A nanobody on a GntR-type helix-turn-helix domain, followed one substitution at a time

The target was an HTH gntR-type domain-containing protein from Enterobacteriaceae; domains of this type are best known as the DNA-binding part of bacterial transcription regulators. The binder was a nanobody, a single antibody domain that usually meets its target through three loops, CDR1, CDR2 and CDR3. Every structure and every outcome described here was computed, and none has been tested at the bench. Residues are numbered sequentially along each chain, not by an antibody numbering scheme.

Target sequence: MGHKPLYRQIADRIREQITCGELKPGDALPTESALQTEFGVSRVTVRQALRQLVEQQILESIQGSGTYVKEERVNYDYFSVNQF

Starting nanobody sequence: EVQLLESGGGLVQAGDSLRLSCAASGRTRLIITMGWFRQAPGKEREFVAAINWVSGNTYYADSVKGRFTISRDNAKNTVYLQMNSLKPEDTAIYYCAALTSLHATSSYDEKEYNYWGQGTQVTVSS

In silico complex, binder last:
Amino acid sequence: MGHKPLYRQIADRIREQITCGELKPGDALPTESALQTEFGVSRVTVRQALRQLVEQQILESIQGSGTYVKEERVNYDYFSVNQF
Amino acid sequence: EVQLLESGGGLVQAGDSLRLSCAASGRTRLIITMGWFRQAPGKEREFVAAINWVSGNTYYADSVKGRFTISRDNAKNTVYLQMNSLKPEDTAIYYCAALTSLHATSSYDEKEYNYWGQGTQVTVSS
């Protein structure tokens, strides 16, 4: 509860923003530097939070561009072949 | 949605102490920073103090540094403002506010705060 690592607390807040619709698929997250300032934590902590969400397929990191809310897949079971 | 409820205001003498409370409910995982603002009659609302919900970092207006302390109780989703050495100039309606935007640039700016309580009156007589 209050003993979760800071990076999980940050990840939880970002996930809540997505769940409630404040962050939408395709939206850019603030920079790592802005998130450091916003949460008052180290760069390592911010990176850990973002890495967790990328690994969970919630965010997508695009090198040189930033971190984004992952787009919803348009891949229905009945159209899995040649949907894209 | 976040709901905020202040309590603890009242009438006190100069030099006295008061502790304000603000309980948060609803989607409290949206909260990044909790803050206190105050508005005296005929004046603009001004920043008093803030605490980051993740890091615990605190921020104070110069006029209250050394006299006021902001703190939190994570288990109760509650923030407190301990006000010591109160002065008549501290007389105001005190508002609790929650900052939920990931794009906020300042904890001092009331425009960054998305949710507000109804306020609690603090009156300090000389």
């Amino acid at each position: 509860m209050g003993h979760k690592p800071l990076y999980r607390q940050i990840a939880d807040r970002i996930r809540e923003q997505i769940t409630c619709g404040e962050l939408k698929p395709g939206d850019a997250l603030p920079t790592e530097s802005a998130l450091q300032t916003e949460f008052g934590v180290s760069r390592v902590t911010v990176r850990q939070a973002l890495r967790q969400l990328v690994e969970q397929q919630i965010l997508e990191s695009i090198q040189g561009s930033g971190t984004y809310v992952k787009e919803e897949r348009v891949n229905y079971d009945y159209f899995s072949v040649n949907q894209f | 949605e976040v709901q905020l409820l202040e309590s603890g205001g009242g009438l006190v003498q100069a030099g006295d102490s008061l502790r304000l409370s603000c309980a948060a409910s609803g989607r409290t995982r949206l909260i990044i920073t909790m803050g206190w603002f105050r508005q005296a009659p005929g004046k603009e609302r001004e920043f008093v103090a803030a605490i980051n919900w993740v890091s615990g970092n605190t921020y104070y207006a110069d006029s209250v540094k050394g006299r006021f302390t902001i703190s939190r109780d994570n288990a109760k989703n509650t923030v407190y403002l301990q006000m010591n050495s109160l002065k008549p100039e501290d007389t105001a309606i005190y508002y609790c506010a929650a900052l939920t935007s990931l794009h906020a640039t300042s904890s001092y700016d009331e425009k960054e705060y998305n949710y507000w309580g109804q306020g609690t009156q603090v009156t300090v007589s000389s």

In the starting model, the nanobody sat across two helical stretches of the target and the loops beside them. CDR1 lay along the helix that carries the target's Arg13, Glu16, Gln17 and Cys20. There the binder's Arg27 formed a salt bridge with Glu16, Leu30 rested against Glu16, Gln17 and Cys20, and the backbone of Ile31 hydrogen-bonded to Arg13. The binder's Arg29 touched Glu16 but also lay close to Lys4, which carries the same charge. At the end of CDR1, Ile32 reached the target's Glu38 and Phe39.

CDR2 covered the same Phe39 from another part of the binder. The side chains of Asn52 and Ser55 hydrogen-bonded to the target's backbone at Glu38 and Phe39 respectively, while Val54 lay against Arg13 and Phe39. In CDR3, the backbone of Thr100 hydrogen-bonded to Gln17, Leu102 was surrounded by Ile14, Gln17, Leu23, Pro30 and Phe39, and His103 touched Pro30. This design was the first current lead.

The first variant carried L30P + S101R, in CDR1 and CDR3. Against the current lead, the pair was predicted to leave a much poorer binder, so the lead stayed as it was. Leu30 had been in contact with Glu16, Gln17 and Cys20 of the target, while Ser101 had only grazed Glu38. With both substitutions in place, the model no longer gave a reliable position for either new residue. Proline is more rigid than leucine and may have disturbed CDR1, but this variant could not show how much of the loss belonged to each substitution.

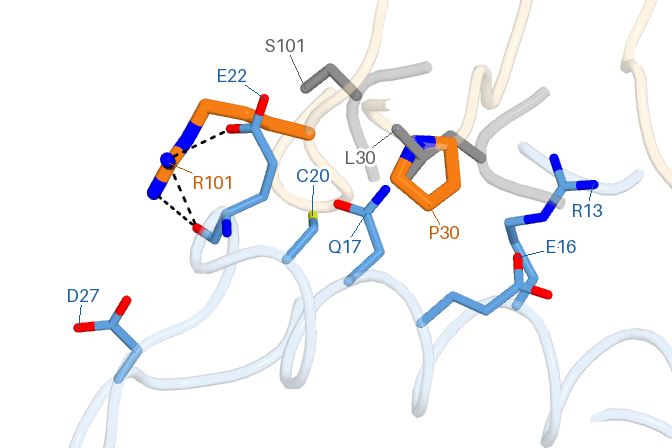
L30P from the L30P + S101R variant, with the old side chain in gray, the new one in orange, and the target's Arg13, Glu16, Gln17, Cys20, Glu22 and Asp27 in blue. Here and below, any dashes link polar atoms that lie close in one sampled model; the text counts only contacts that most of the models share.

The next variant was H103V, in CDR3. The substitution was predicted to leave a far weaker binder, and it was not kept. His103 had touched the target's Pro30, and Val103 still did. The recorded change was next door, where the binder's Leu102 lost its contact with Ile14. Valine is smaller than histidine and has no aromatic ring, so it may have filled this spot less well, though the contacts alone do not account for so large a drop.

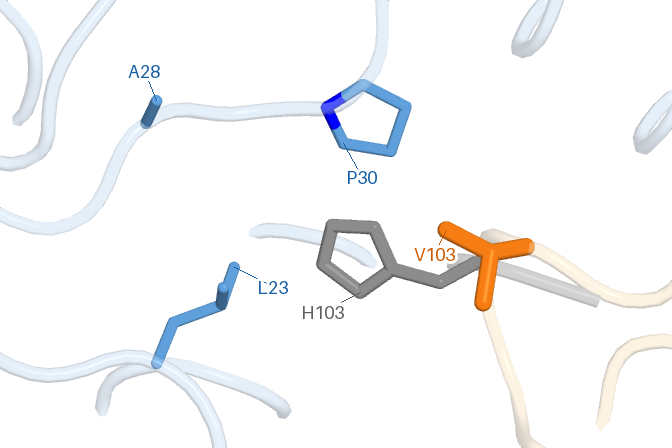
H103V beside the target's Leu23, Ala28 and Pro30.

L102F changed the neighboring CDR3 residue. The variant was thought to be much less able to bind the target, and the current lead was retained. Leu102 had been the most enclosed side chain of the loop, touching Ile14, Gln17, Leu23, Pro30 and Phe39. No dependable placement was found for Phe102. Both residues are nonpolar, so the likelier problem was size: the larger phenylalanine ring may not have fitted the space that leucine had filled.

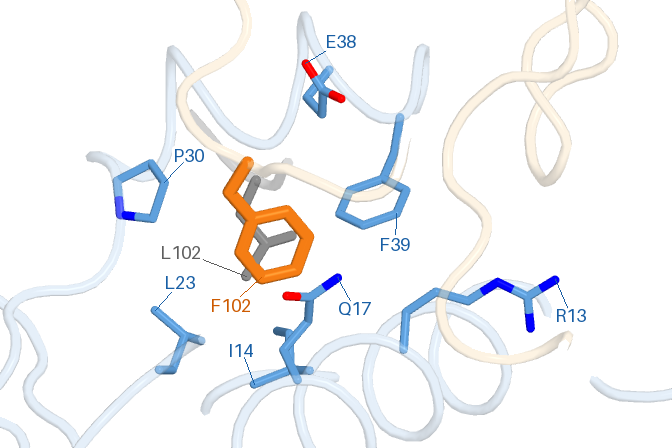
L102F with the target's Arg13, Ile14, Gln17, Leu23, Pro30, Glu38 and Phe39.

R29L + H103K joined a CDR1 substitution to one in CDR3. On the matter of this pair, binding was predicted to be essentially unaffected, and the current lead was not replaced. Leu29 kept the contact with Glu16, no longer placed a positive charge near Lys4, and gained a backbone hydrogen bond to Arg13. Lys103, by contrast, only grazed Ala28 and Pro30, where His103 had made a fuller contact with Pro30. The binder's Trp53 also came to rest on Arg13. A gain at one position may have offset a loss at the other, but the pair could not separate them.

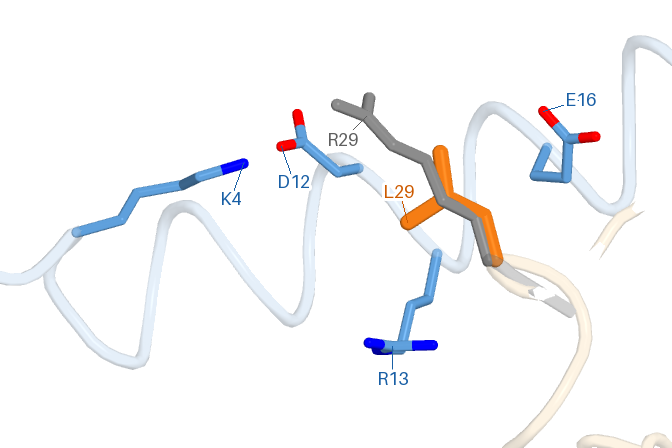
R29L from the R29L + H103K variant, shown with the target's Lys4, Asp12, Arg13 and Glu16.

I32E placed an acidic residue at the end of CDR1. For binding to the target, it was predicted to be strongly detrimental, and it was set aside. Ile32 had offered a nonpolar surface to Phe39 and to part of Glu38. Glu32 had no reliable position in the model. The likely reason is charge: glutamate would bring a second negative charge toward Glu38 while giving up the greasy surface that suited Phe39.

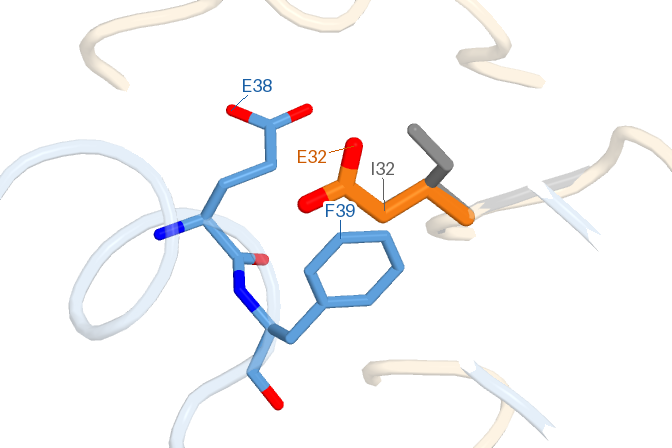
I32E, with the variant laid onto the earlier design's pose, near the target's Glu38 and Phe39.

H103F returned to CDR3. Against the current lead, this variant was predicted to be a better binder, so it became the new lead. His103 had touched only Pro30, whereas Phe103 reached Leu23, Leu29 and Pro30. This part of the target is largely nonpolar, and a large, nonpolar aromatic ring probably suited it better than histidine, which is more polar.

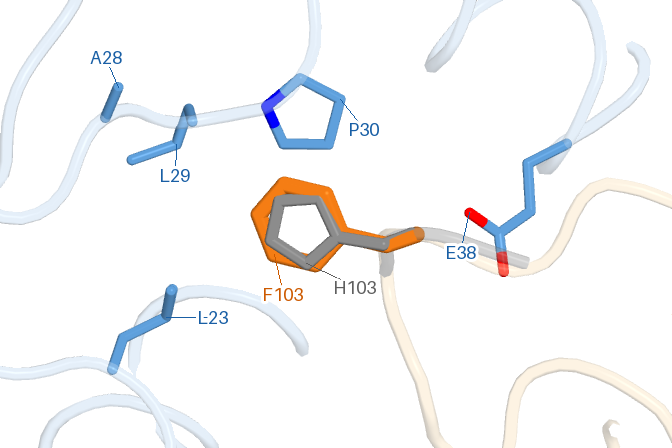
H103F with the target's Leu23, Ala28, Leu29, Pro30 and Glu38.

R29S + V54I was then built on the lead with Phe103. Together the substitutions were predicted to leave a weaker binder, and neither was carried forward. Ser29 formed a backbone hydrogen bond to Arg13 but lost the side-chain contact that Arg29 had made with Glu16. In CDR2, Val54 had been touching Gln9, Arg13 and Phe39 in this lead; Ile54 kept the last two and lost Gln9. Serine's small side chain may simply have offered too little surface, but the share of each substitution remained unknown.

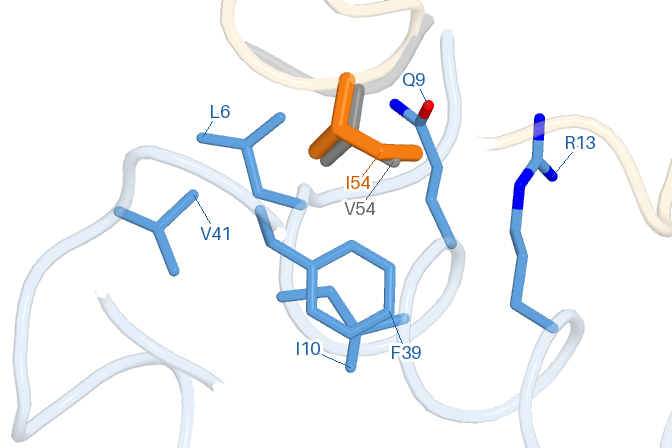
V54I from the R29S + V54I variant, with the target's Leu6, Gln9, Ile10, Arg13, Phe39 and Val41.

R29L was now tried without a partner. The variant was thought to be better able to bind the target, and it became the current lead. Arg29 had rested on Glu16 with its positive charge close to Lys4. Leu29 kept Glu16 and added a side-chain contact with Arg13. A plausible reading is that leucine removed the repulsion from Lys4 while keeping enough nonpolar surface to cover the helix.

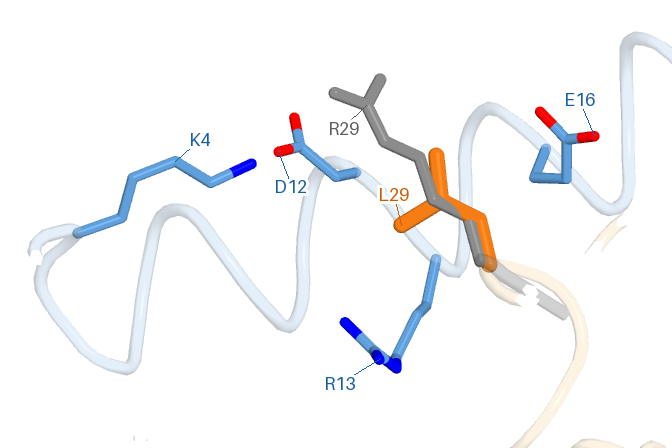
R29L with the target's Lys4, Asp12, Arg13 and Glu16.

F103M tested a flexible nonpolar side chain in place of the aromatic one. On this substitution, binding was predicted to suffer, and Phe103 stayed. Met103 held on to Pro30 but lost Leu23 and Leu29. Nearby, Trp53 gained a contact with Arg13, while Val54 lost its own contact with Arg13 and Leu102 lost Ile14. Methionine is nonpolar too, so greasiness alone was apparently not enough; the broad, rigid ring of phenylalanine may have covered this surface better.

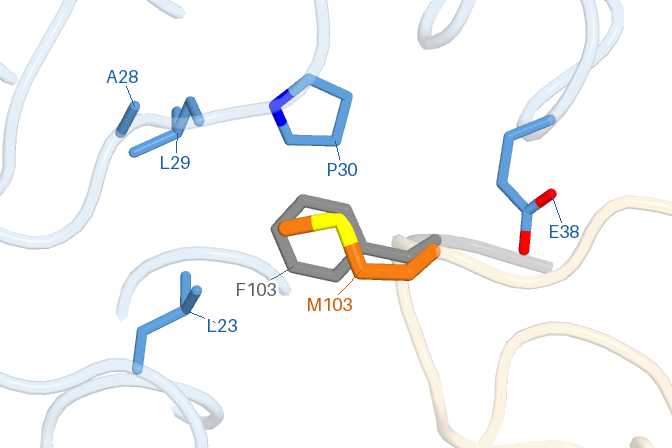
F103M with the target's Leu23, Ala28, Leu29, Pro30 and Glu38.

A104K changed the next residue along CDR3. For binding to the target, it was predicted to be detrimental, and the lead did not change. Ala104 had only grazed Glu38. A lysine might have been expected to pair with that opposite charge, yet Lys104 made no lasting contact with the target. Trp53 gained Arg13, but Val54 lost Arg13 and Leu102 lost both Ile14 and Leu23. The long charged side chain may have unsettled its neighbors without finding a partner of its own.

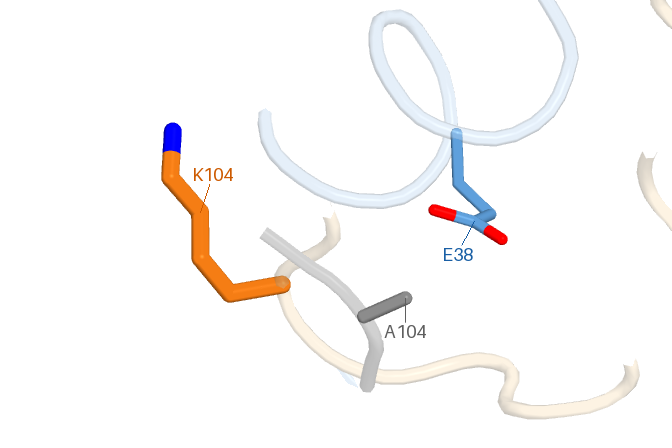
A104K near the target's Glu38.

L30P came back, this time alone. Against the current lead, it was predicted to leave a much poorer binder, and Leu30 was kept. The leucine had again been touching Glu16, Gln17 and Cys20, and again the proline could not be placed with confidence. Here the substitution was enough to cause a large predicted loss by itself, perhaps because of proline's rigidity. What S101R had contributed to the earlier pair was still open.

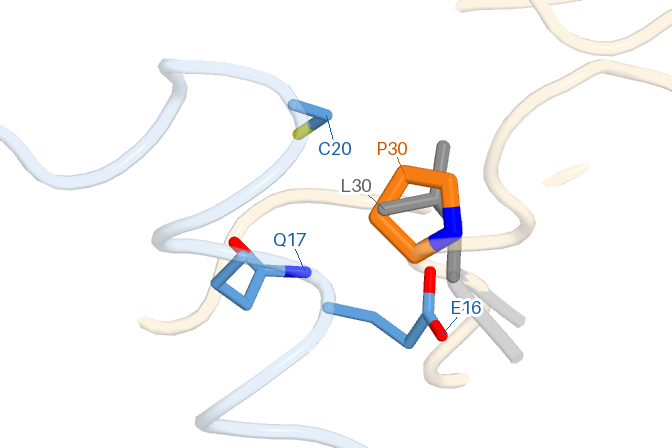
L30P with the target's Glu16, Gln17 and Cys20.

W53V + G56D altered two CDR2 positions. The pair was predicted to leave a stronger binder, and both substitutions passed into the new lead. Trp53 had only grazed Arg13; Val53 grazed Gln9 and Arg13. Neither Gly56 nor Asp56 had a lasting contact with the target. These small differences do not explain the improvement, and the variant does not reveal which substitution was responsible.

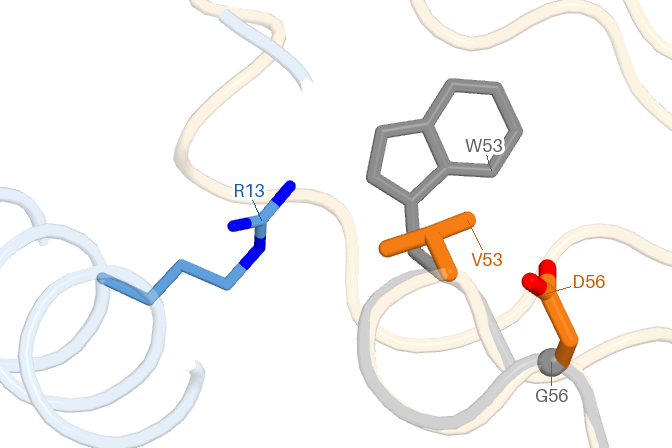
W53V + G56D with the target's Arg13.

F103W exchanged one aromatic residue for another. The variant was thought to be about as able to bind the target as the current lead, so Phe103 was retained. Trp103 kept Leu23 and Pro30 but lost Leu29. Both side chains are large, aromatic and mostly nonpolar, which may be why the prediction hardly moved.

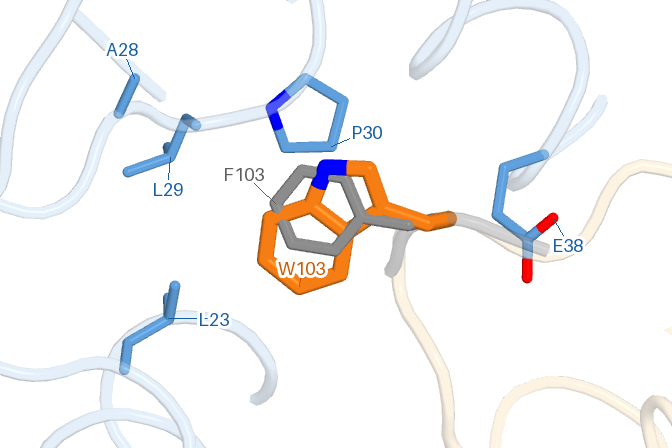
F103W with the target's Leu23, Ala28, Leu29, Pro30 and Glu38.

V54A shortened a side chain in the middle of CDR2. On this substitution, binding was predicted to suffer badly, and Val54 was kept. The valine had been resting on Arg13 and Phe39; the alanine had no trustworthy position in the model. Alanine is nonpolar as well, but smaller, and probably left too little surface to cover the same two residues.

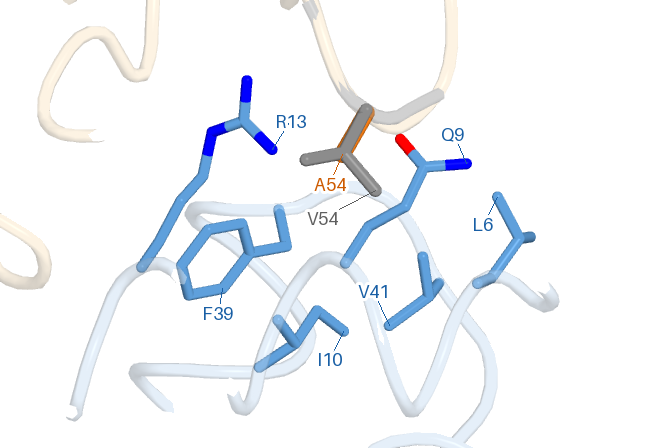
V54A, with the variant laid onto the earlier design's pose, near the target's Leu6, Gln9, Ile10, Arg13, Phe39 and Val41.

L30N put a polar side chain at the CDR1 position where proline had been tried. For binding to the target, it was predicted to be severely detrimental, and it was not adopted. Asn30 made a backbone hydrogen bond to Gln17, but the packing of Leu30 against Glu16, Gln17 and Cys20 was gone. The new bond apparently did not make up for the lost nonpolar surface.

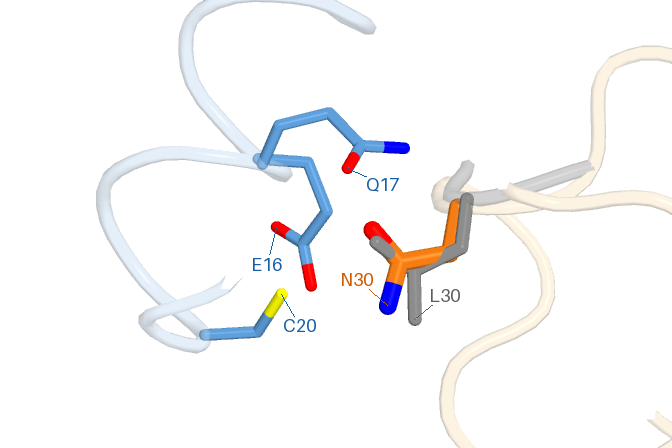
L30N with the target's Glu16, Gln17 and Cys20.

S55L replaced a small polar residue in CDR2 with a larger nonpolar one. Against the current lead, the variant was predicted to be a much poorer binder, and Ser55 remained. The serine side chain had hydrogen-bonded to the backbone of Phe39, and the residue had also rested on Gly40. Leu55 touched Leu6 and Val41 instead, while Val54 lost Arg13. Leucine's side chain cannot form a hydrogen bond, and its new nonpolar contacts apparently did not repay that loss.

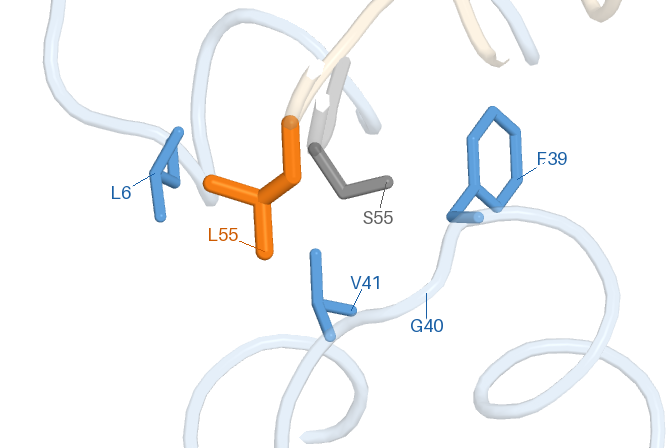
S55L with the target's Leu6, Phe39, Gly40 and Val41.

The overall best was therefore the lead carrying R29L + W53V + G56D + H103F, predicted to bind far better than the starting design, with a confidently modelled interface.

Final nanobody sequence: EVQLLESGGGLVQAGDSLRLSCAASGRTLLIITMGWFRQAPGKEREFVAAINVVSDNTYYADSVKGRFTISRDNAKNTVYLQMNSLKPEDTAIYYCAALTSLFATSSYDEKEYNYWGQGTQVTVSS

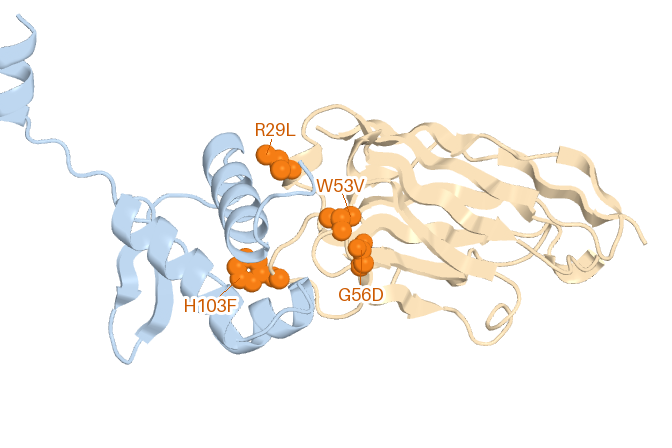
The whole final complex, with the target in pale blue, the binder in pale orange, and the side chains that differ from the start as orange spheres.

For this target, the predictions favor a binder that covers a mostly nonpolar surface while respecting a few polar points. In CDR1, position 30 wants leucine; proline and asparagine were both predicted to be very costly. Position 32 favors a nonpolar residue beside Phe39, and an acid near Glu38 should be avoided. Position 29 favors leucine over arginine, since it keeps contact with the helix without bringing a positive charge to Lys4. Serine there looked unpromising, but it was tried only alongside V54I.

In CDR2, position 54 needs more bulk than alanine, and valine served well; isoleucine remains unresolved because it was tested only with R29S. Position 55 favors a small side chain that can hydrogen-bond to the target's backbone, as serine does, over a bulky nonpolar one. Valine at 53 and aspartate at 56 are worth keeping as a pair, with the reason for their benefit left open.

In CDR3, position 102 favors leucine, and phenylalanine is probably too large. Position 103 favors a large aromatic side chain: phenylalanine and tryptophan looked nearly equal, while methionine fell behind phenylalanine and valine fell far behind the original histidine. At 104, a lysine aimed at Glu38 was not rewarded, a reminder that an opposite charge nearby helps only if the side chain can settle against it. Asn52, Arg27 and the backbone contacts of Ile31 and Thr100 were never altered on their own; they persisted in the final model, so keeping them is the cautious choice, although their individual worth was not tested.